The target was uroporphyrinogen-III synthase from Bdelloidea.

Target sequence: MPVKTIVLFRSKSDDAVNEDIYEKLLTEHGCAVKTLSPIQFHFINQDLLSTKLQSGDYHSLIFTSKRAVEAVQQVLTDHNRKRFQRIYVEGPATASLVKDLFGSTVEILGAESGGGESLAEFIIKDVQNREETAKLLFPCAQARLDVLPKRLSNTPGIHFEEITVYETIPSDSLDKELQEYLTNHGRPDVFGFFSPSGFESVYKSCQRIGFDLCDNKSVLISLGKTTSAAIRHSLGSKSFNERSCSKPIPEEFLRVVETIE

Starting nanobody, numbered sequentially along the chain: QVQLVESGGGLVQAGDSLRLSCAASGLTSSLYVMGWFRQAPGREREFVASIRRSGSTLYGTDSVKGRFAISRDNAKNTMYLQMNSLKPEDTAVYYCAANVPLGSGSTENYWGQGTQVTVSS

A model of the two together, with the target as the first chain:
Amino acid sequence: MPVKTIVLFRSKSDDAVNEDIYEKLLTEHGCAVKTLSPIQFHFINQDLLSTKLQSGDYHSLIFTSKRAVEAVQQVLTDHNRKRFQRIYVEGPATASLVKDLFGSTVEILGAESGGGESLAEFIIKDVQNREETAKLLFPCAQARLDVLPKRLSNTPGIHFEEITVYETIPSDSLDKELQEYLTNHGRPDVFGFFSPSGFESVYKSCQRIGFDLCDNKSVLISLGKTTSAAIRHSLGSKSFNERSCSKPIPEEFLRVVETIE
Amino acid sequence: QVQLVESGGGLVQAGDSLRLSCAASGLTSSLYVMGWFRQAPGREREFVASIRRSGSTLYGTDSVKGRFAISRDNAKNTMYLQMNSLKPEDTAVYYCAANVPLGSGSTENYWGQGTQVTVSS
């Protein structure tokens, strides 16, 4: 049986020891897998963030993303760290990172709330139960329409401020890495796409390096409907072979790979 | 049913004062937070001030702190906003709001219909 060659366009977890669960499963099933990161996170507004952390105006933080915790890590000082007594977090992974960064002197709350809306309700109740003025800082991604900030900003007794601290940009190294792969290994049997922005980054990279993604010699696998829609929108009337996962899990990706030839 | 009724808005000149009132009825808990929000044309609604039953206050921006004073009369379930040294940029619809604890352990926000404040130069 010929070995299937697969390039996965996935962002690496910023946990230092996490292995890629898609690469692991596919490799265990006899595929030759290379994972390339199509995007990178770019920290922004670092000077403003540092100023707000130093101001003494905020005694609480809200985190809904590990990337926001990492942005704070870049500018947090031992002095500033000790000023925060309560930090509200969405989810156990973010809570763990906050504990590592802020230590045992901070009360970490809301990790089991189950989502942004539930976290907002948790925060409101916690603040009301404490009978104190609450001024919170929310380091976040460039927001669009987020339920948590809208709920908090419309509640008397809560004062919070958003600060955008990271954005997603195309990987600076993608062109080089993709060109090196193609030079050393040739066109793979499968390209895997895991987000609309990841696909867009790869498509632009292919244009810059003169590689035709749409030659029907490779199957384009999308993780879900949103990524599939982005592929079809970008490629338009070009001829391509695309298949979409019904669930965003490694086992479904493998199943789709196994349907090829 | 919780109802919030604002009064005291109007047209004034820069430098004038106004006092807004908000009467609350139908409250199911005495542990509620009242506050004022405002919305100028083409802008998002913004927090102005809030006051807890205890009298503890919170103000939204430094531009209103020192000019605006929030107070409440717990016996009447009425909140007031004294607005002094009014400026044209204070022109907005002012909304009374209340955050009320529910028996389920959650809270709910209630809104008044708003009162127009217009400050001419």

All structures here were computed, and every outcome is a prediction drawn from those modelled interfaces rather than a measurement of binding.

The first variant combined G35N in CDR1 with G105F and N109S in CDR3, and was predicted to be strongly deleterious. In the starting design, which served as the template, binder G35 lay just within reach of target P156, and binder G105 grazed target K125. Binder N109 was more involved, forming hydrogen bonds with target T155 and the backbone of target N154. The variant could not be placed on the target with confidence, so there were no new contacts to compare. Serine may have been too short to keep the asparagine's bonds, or the side chains added at the two glycines may have crowded the interface. Since the edits came together, none could be singled out, and the template was kept.

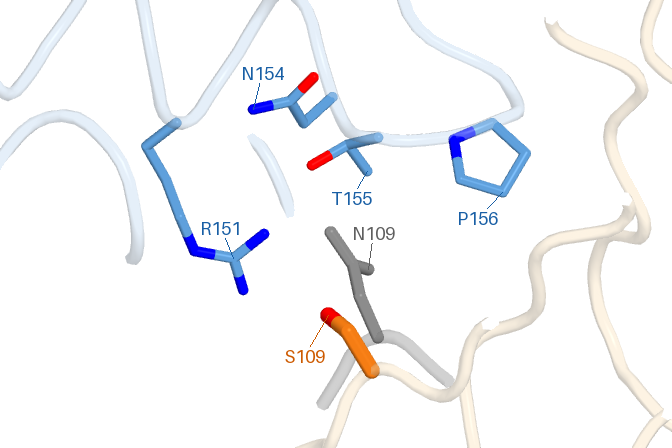
N109S near target R151, N154, T155 and P156, with the variant laid onto the template's pose, the old side chain in gray, the new one in orange and target residues in blue. The close-ups each come from a single predicted structure, whose polar contacts are dashed; the description keeps to bonds found in a majority of the models.

On its own, the CDR2 edit R52N was predicted to be severely damaging. Binder R52 had rested against Q128, a helical residue of the target, whereas the asparagine variant had no reliable pose. Arginine offers a long, flexible stem for packing and a charged tip that can donate hydrogen bonds. Asparagine is also polar, but it is much shorter and uncharged, which suggested that this position needed reach, positive charge or both. The template retained R52.

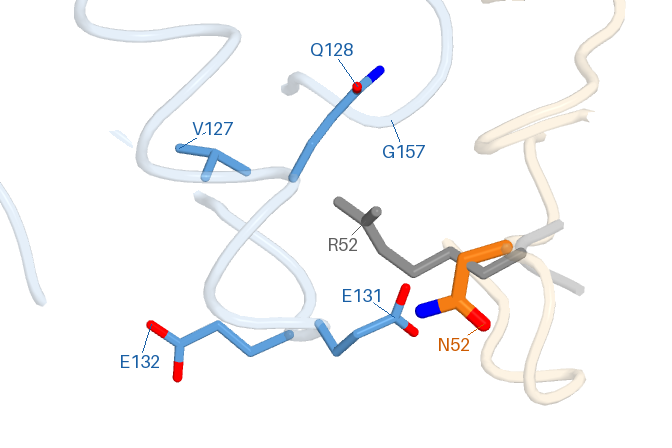
R52N overlaid on the template's pose, with target V127, Q128, E131, E132 and G157.

S50A and R52G in CDR2, together with A98P in CDR3, were predicted to be highly deleterious. Binder S50 had sat against target P156 and hydrogen-bonded to the backbone of target G157, a bond that alanine's side chain cannot make. Glycine removed the side chain that had met target Q128, and proline constrained the backbone at binder position 98, which had only brushed target P156. No dependable complex emerged. The result agreed with the earlier sensitivity to shortening R52, although the other edits could have contributed. All three were discarded.

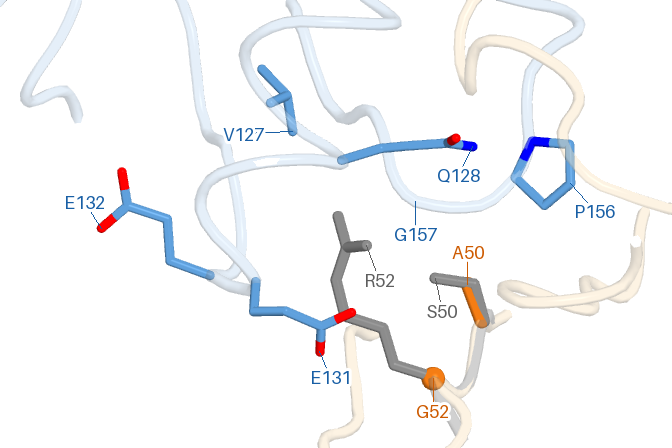
R52G and S50A laid onto the template's pose, beside target Q128, E131, P156 and G157.

The single CDR3 edit G105S was predicted to be beneficial. Locally, little changed: the glycine had grazed target K125, and the serine lightly touched both K125 and E121 on the same helix. The clearer gains lay elsewhere. Binder Y32 now packed against target Q128 and formed a hydrogen bond with target N129, while binder R52 acquired a hydrogen bond to Q128. Serine allows fewer backbone conformations than glycine, so it may have shifted CDR3 and changed how the neighboring loops settled. This variant became the template.

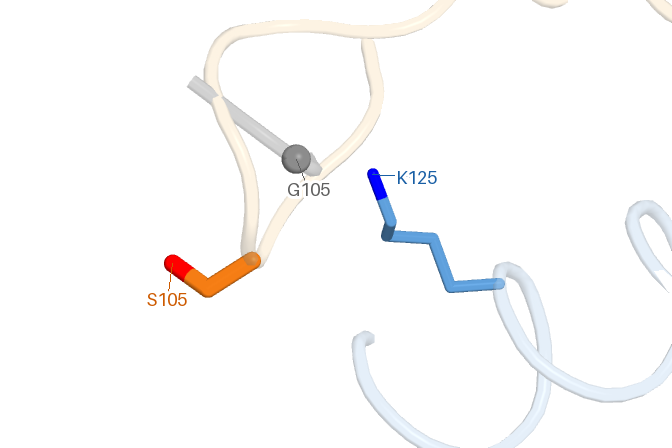
G105S next to target K125.

A variant carrying G35D, S106L and N109W was predicted to be very damaging, and it adopted a different pose. Binder position 35 left the vicinity of target P156, with the new aspartate only skimming target K204. Binder S106 had packed against target E121, but the leucine found no consistent partner. At binder position 109, the contacts with target N154 and T155 disappeared. The tryptophan instead lay against target P170, E200 and K204 and hydrogen-bonded to S201.

A large indole ring may not have fitted where a small amide had been, and an aspartate near target P156 could also have been unwelcome. Either way, the tryptophan's new contacts came with a poorer prediction overall, and the template stayed as it was.

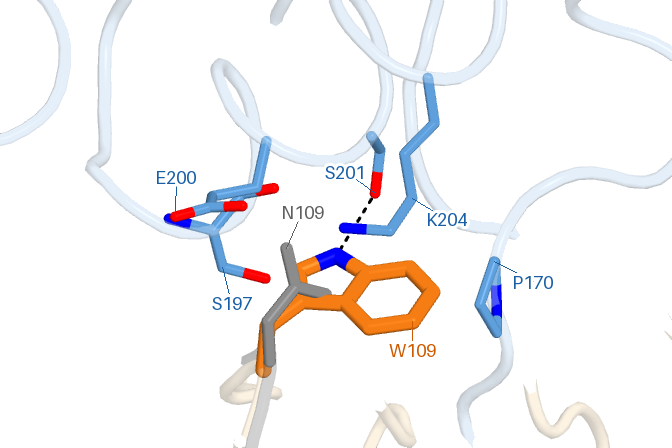
N109W with target P170, S197, E200, S201 and K204, the old binder laid onto the new pose.

Combining Y32S in CDR1 with S105Y and T107I in CDR3 was predicted to be strongly deleterious. In the template, binder T107 hydrogen-bonded to target E121 and R151 through both its backbone and its side chain, and it packed against target I124 and K125. Isoleucine keeps threonine's branched shape but lacks the hydroxyl that suits those charged partners. Meanwhile, Y32S removed the ring that had reached target Q128 and N129, and S105Y put a bulky residue where there had been only a glancing contact. The variant had no trustworthy pose, leaving the individual effects unresolved, and it was dropped.

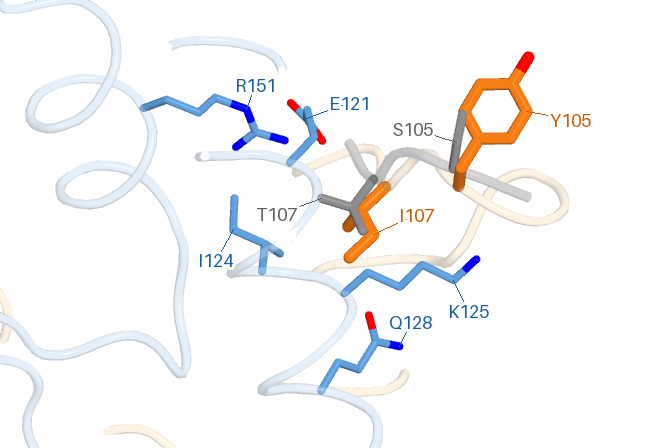
T107I and S105Y with target E121, I124, K125, Q128 and R151.

T107S alone was predicted to be severely damaging. The serine preserved the backbone hydrogen bonds to target E121 and R151 and the side-chain bond to R151. However, it lost the side-chain bond to E121 and the packing against target I124 and K125. Farther away, binder Y32 let go of target Q128 and N129, while binder R52 gained bonds to the backbone of target V127 and Q128. Removing one methyl group thus rearranged contacts well beyond CDR3, and in this template, with serine at binder position 105, the exchange appeared costly. The edit was not adopted here.

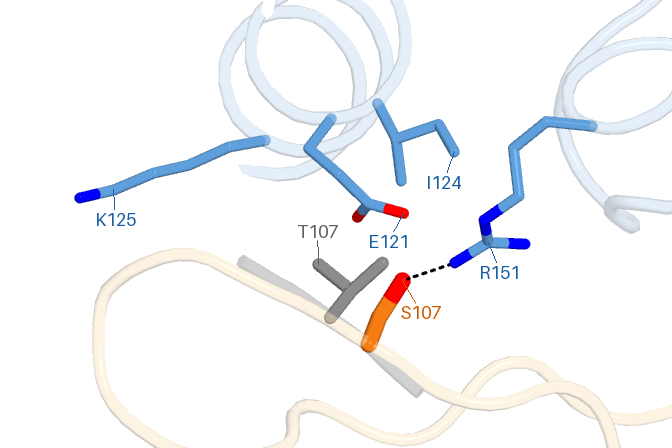
T107S among target E121, I124, K125 and R151.

When T107S was joined by L31R in CDR1 and the reversion S105G, the combination was predicted to be advantageous. Binder S107 made the same bonds as in the preceding variant and again lacked threonine's packing. Neither leucine nor arginine at binder position 31 held a steady contact, and G105 grazed target E121 and K125 much as the serine had. Elsewhere, binder V33 gained packing against target Q128, and binder N109 gained a hydrogen bond to target R151. The Y32 contacts were lost, along with a bond from the backbone of binder S104 to target K125.

Evidently, neither threonine's methyl group nor the Y32 contacts were indispensable. Glycine at binder position 105 may have let the loop accommodate S107, or R31 may have acted indirectly, but the contacts did not settle why the outcome reversed. All three edits were carried into the new template.

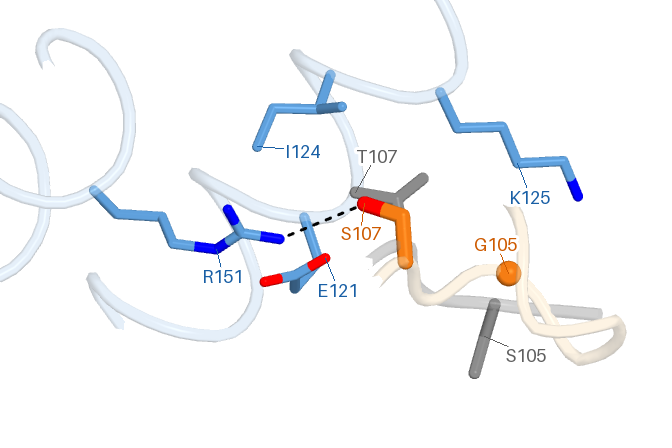
T107S and S105G with target E121, I124, K125 and R151.

For N109K, the prediction was a strongly deleterious effect. By now, this CDR3 asparagine hydrogen-bonded to target R151, T155 and the backbone of N154, and it also packed against T155. With lysine, no convincing pose was found. An amide can both donate and accept hydrogen bonds, whereas lysine only donates and would bring a positive charge close to target R151. Taken with the serine and tryptophan variants, this isolated edit suggested that the site favored asparagine's particular size and bonding pattern. N109 remained in the template.

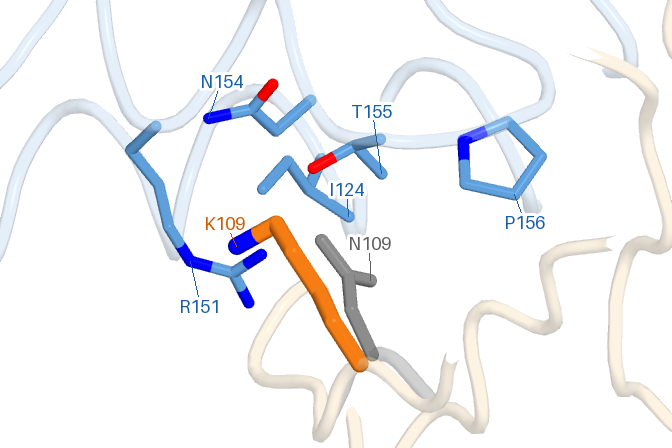
N109K superposed on the template's pose, with target I124, R151, N154, T155 and P156.

S56N in CDR2, with V100I and S104G in CDR3, was predicted to be neutral. Binder position 56 only skimmed target E131 and T133, whether it held serine or asparagine. Binder positions 100 and 104 had no persistent contact before or after. These modest changes at the margin seemed to leave the interface undisturbed, and the template was not replaced.

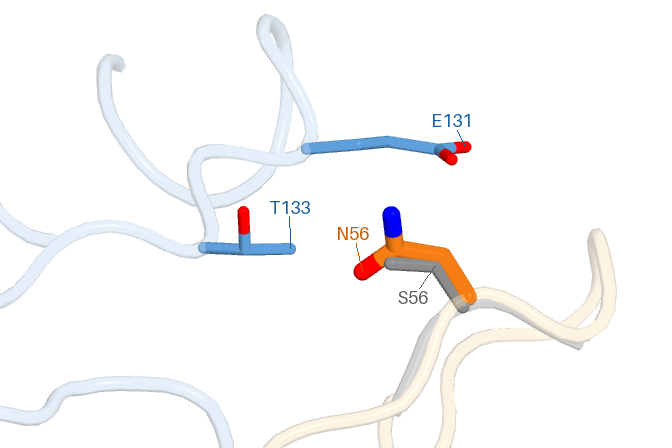
S56N beside target E131 and T133.

The CDR3 edit G103S was predicted to be tolerated, with no appreciable gain or loss. Neither residue engaged the target consistently, so the added hydroxyl had no lasting partner there. The loop apparently did not depend on glycine's flexibility at this position. The template kept G103.

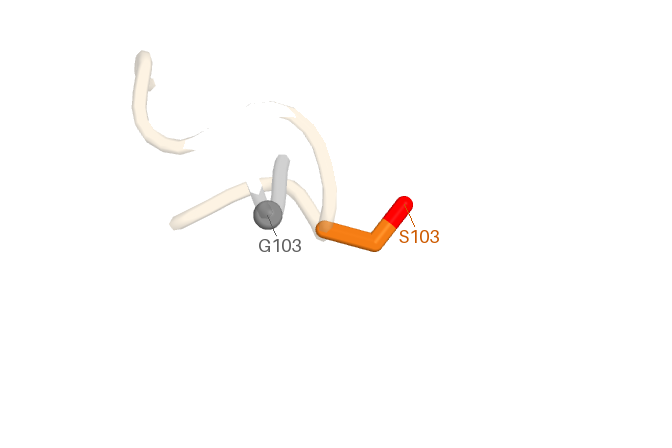
G103S, with no target residue close enough to be drawn.

Taken alone, S104G was predicted to be neutral. In this template, binder S104 no longer had a steady target contact, and the glycine made none either. Removing the side chain therefore sacrificed nothing visible at the interface, in agreement with the earlier combination containing this edit. It was not carried forward.

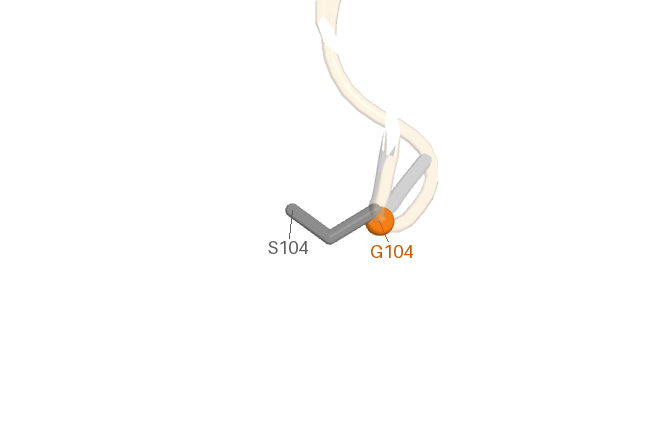
S104G, with no target residue near enough to show.

The combination of S56N with the CDR3 edits A97P and N99S was predicted to be highly damaging. Binder A97 had packed against target P156, while binder N99 had lain against target T155 and P156 and hydrogen-bonded to Q128. The variant could not be positioned reliably. Because S56N had been tolerated in another combination, the CDR3 edits were the likelier causes. Proline removes a backbone hydrogen-bond donor and could distort the strand entering the loop, and serine may be too short to bridge the target's helix and loop as N99 did. The template was unchanged.

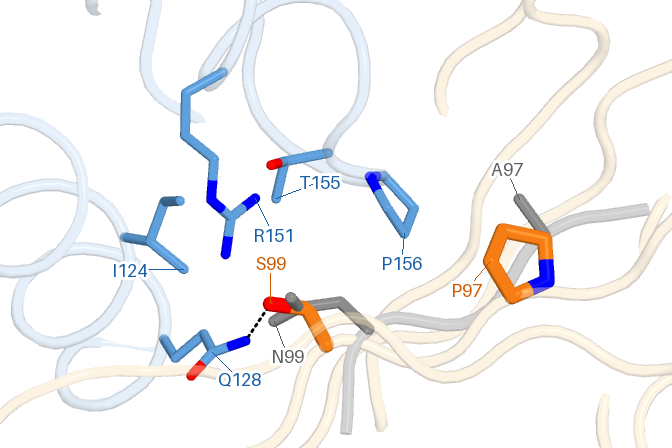
N99S and A97P with target I124, Q128, R151, T155 and P156.

V100I by itself was predicted to be tolerated, performing about as well as the template. Although it directly followed binder N99, this CDR3 position made no stable target contact with either side chain. A slightly larger hydrophobic group presumably added little because it had no target surface to cover. Valine was retained.

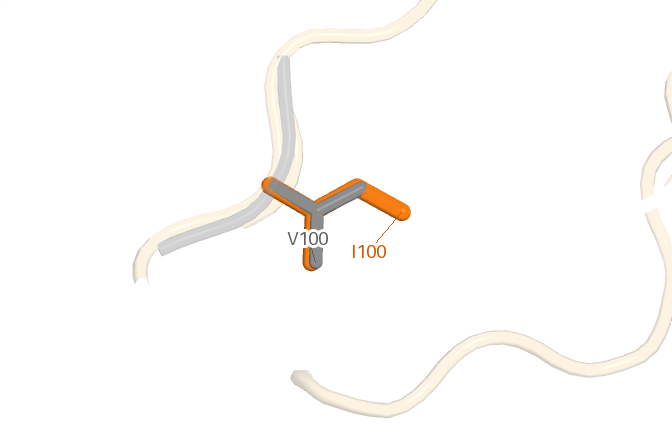
V100I, with no target residue within drawing range.

Together, S54E and L58K in CDR2 and A97S in CDR3 were predicted to be severely deleterious. Binder S54 had hydrogen-bonded to target E131, so glutamate there risked placing two negative charges side by side. Binder L58 had covered target T133, G157 and H159, and lysine exchanged that branched hydrophobic group for a charged one. A97S introduced a hydroxyl against the nonpolar ring of target P156. Any of these could explain why no credible pose was obtained, and none was tested alone. The variant was set aside.

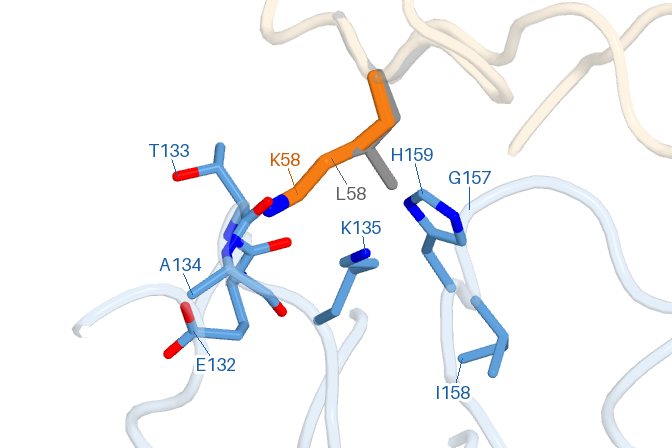
L58K laid onto the template's pose, near target T133, K135, G157, I158 and H159.

The CDR2 edit Y59F was predicted to be neutral. Tyrosine and phenylalanine each made only a marginal contact with target H159, suggesting that the hydroxyl contributed little to the interface. The template kept Y59.

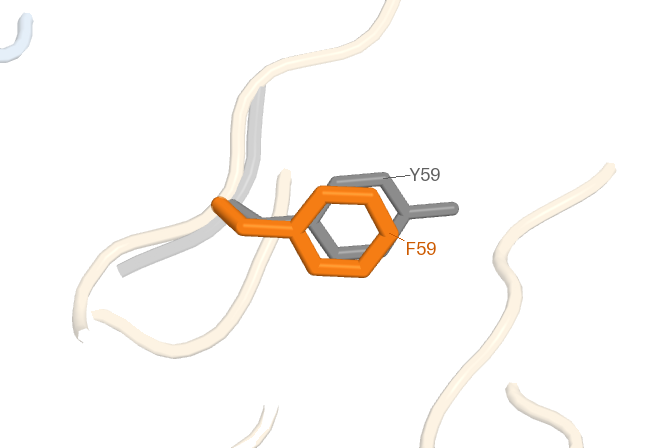
Y59F, with no target residue close enough to appear.

The best design overall was the template produced by L31R, S105G and T107S. Because binder position 105 had returned to glycine, it differed from the start only by L31R and T107S. It was predicted to be far better than the starting nanobody, although its modelled interface was only moderately confident.

Final sequence: QVQLVESGGGLVQAGDSLRLSCAASGLTSSRYVMGWFRQAPGREREFVASIRRSGSTLYGTDSVKGRFAISRDNAKNTMYLQMNSLKPEDTAVYYCAANVPLGSGSSENYWGQGTQVTVSS

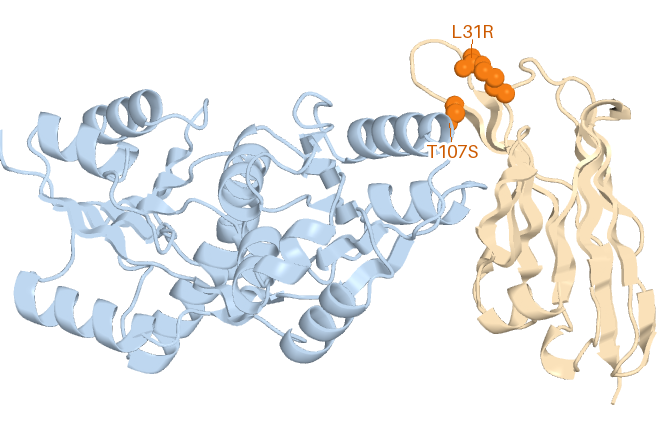
The whole final complex, with the target in pale blue, the binder in pale orange and the side chains that differ from the start as orange spheres.

The predictions favored a binder that surrounded the target's N154 to H159 stretch and also held the nearby helix bearing Q128. Binder V33, F37, S50, A97 and N99 enclosed target P156, with framework F37 and W111 against target N154, and F47 and L58 against target H159. Keeping the small side chains at binder positions 50 and 97 and the hydrophobic L58 appeared prudent, though these were changed only in combinations.

The clearest preferences were for binder R52, whose long side chain reached target Q128, E131 and the backbone of E132 and G157, and binder N109, whose amide linked target R151, N154 and T155. The favored designs also kept an amide at binder position 99 for target Q128 and a small hydroxyl residue at 54 for target E131. Binder position 107 met target E121 and R151 with threonine or serine, but serine was favored only in the company of R31 and G105.

The predictions argued against shortening R52 or replacing N109 and, less directly, against bulky residues at binder position 105, prolines at the base of CDR3 and new charges at 35, 54 or 58. Conservative edits at binder positions 56, 59, 100, 103 and 104 were predicted to be tolerated but offered no gain.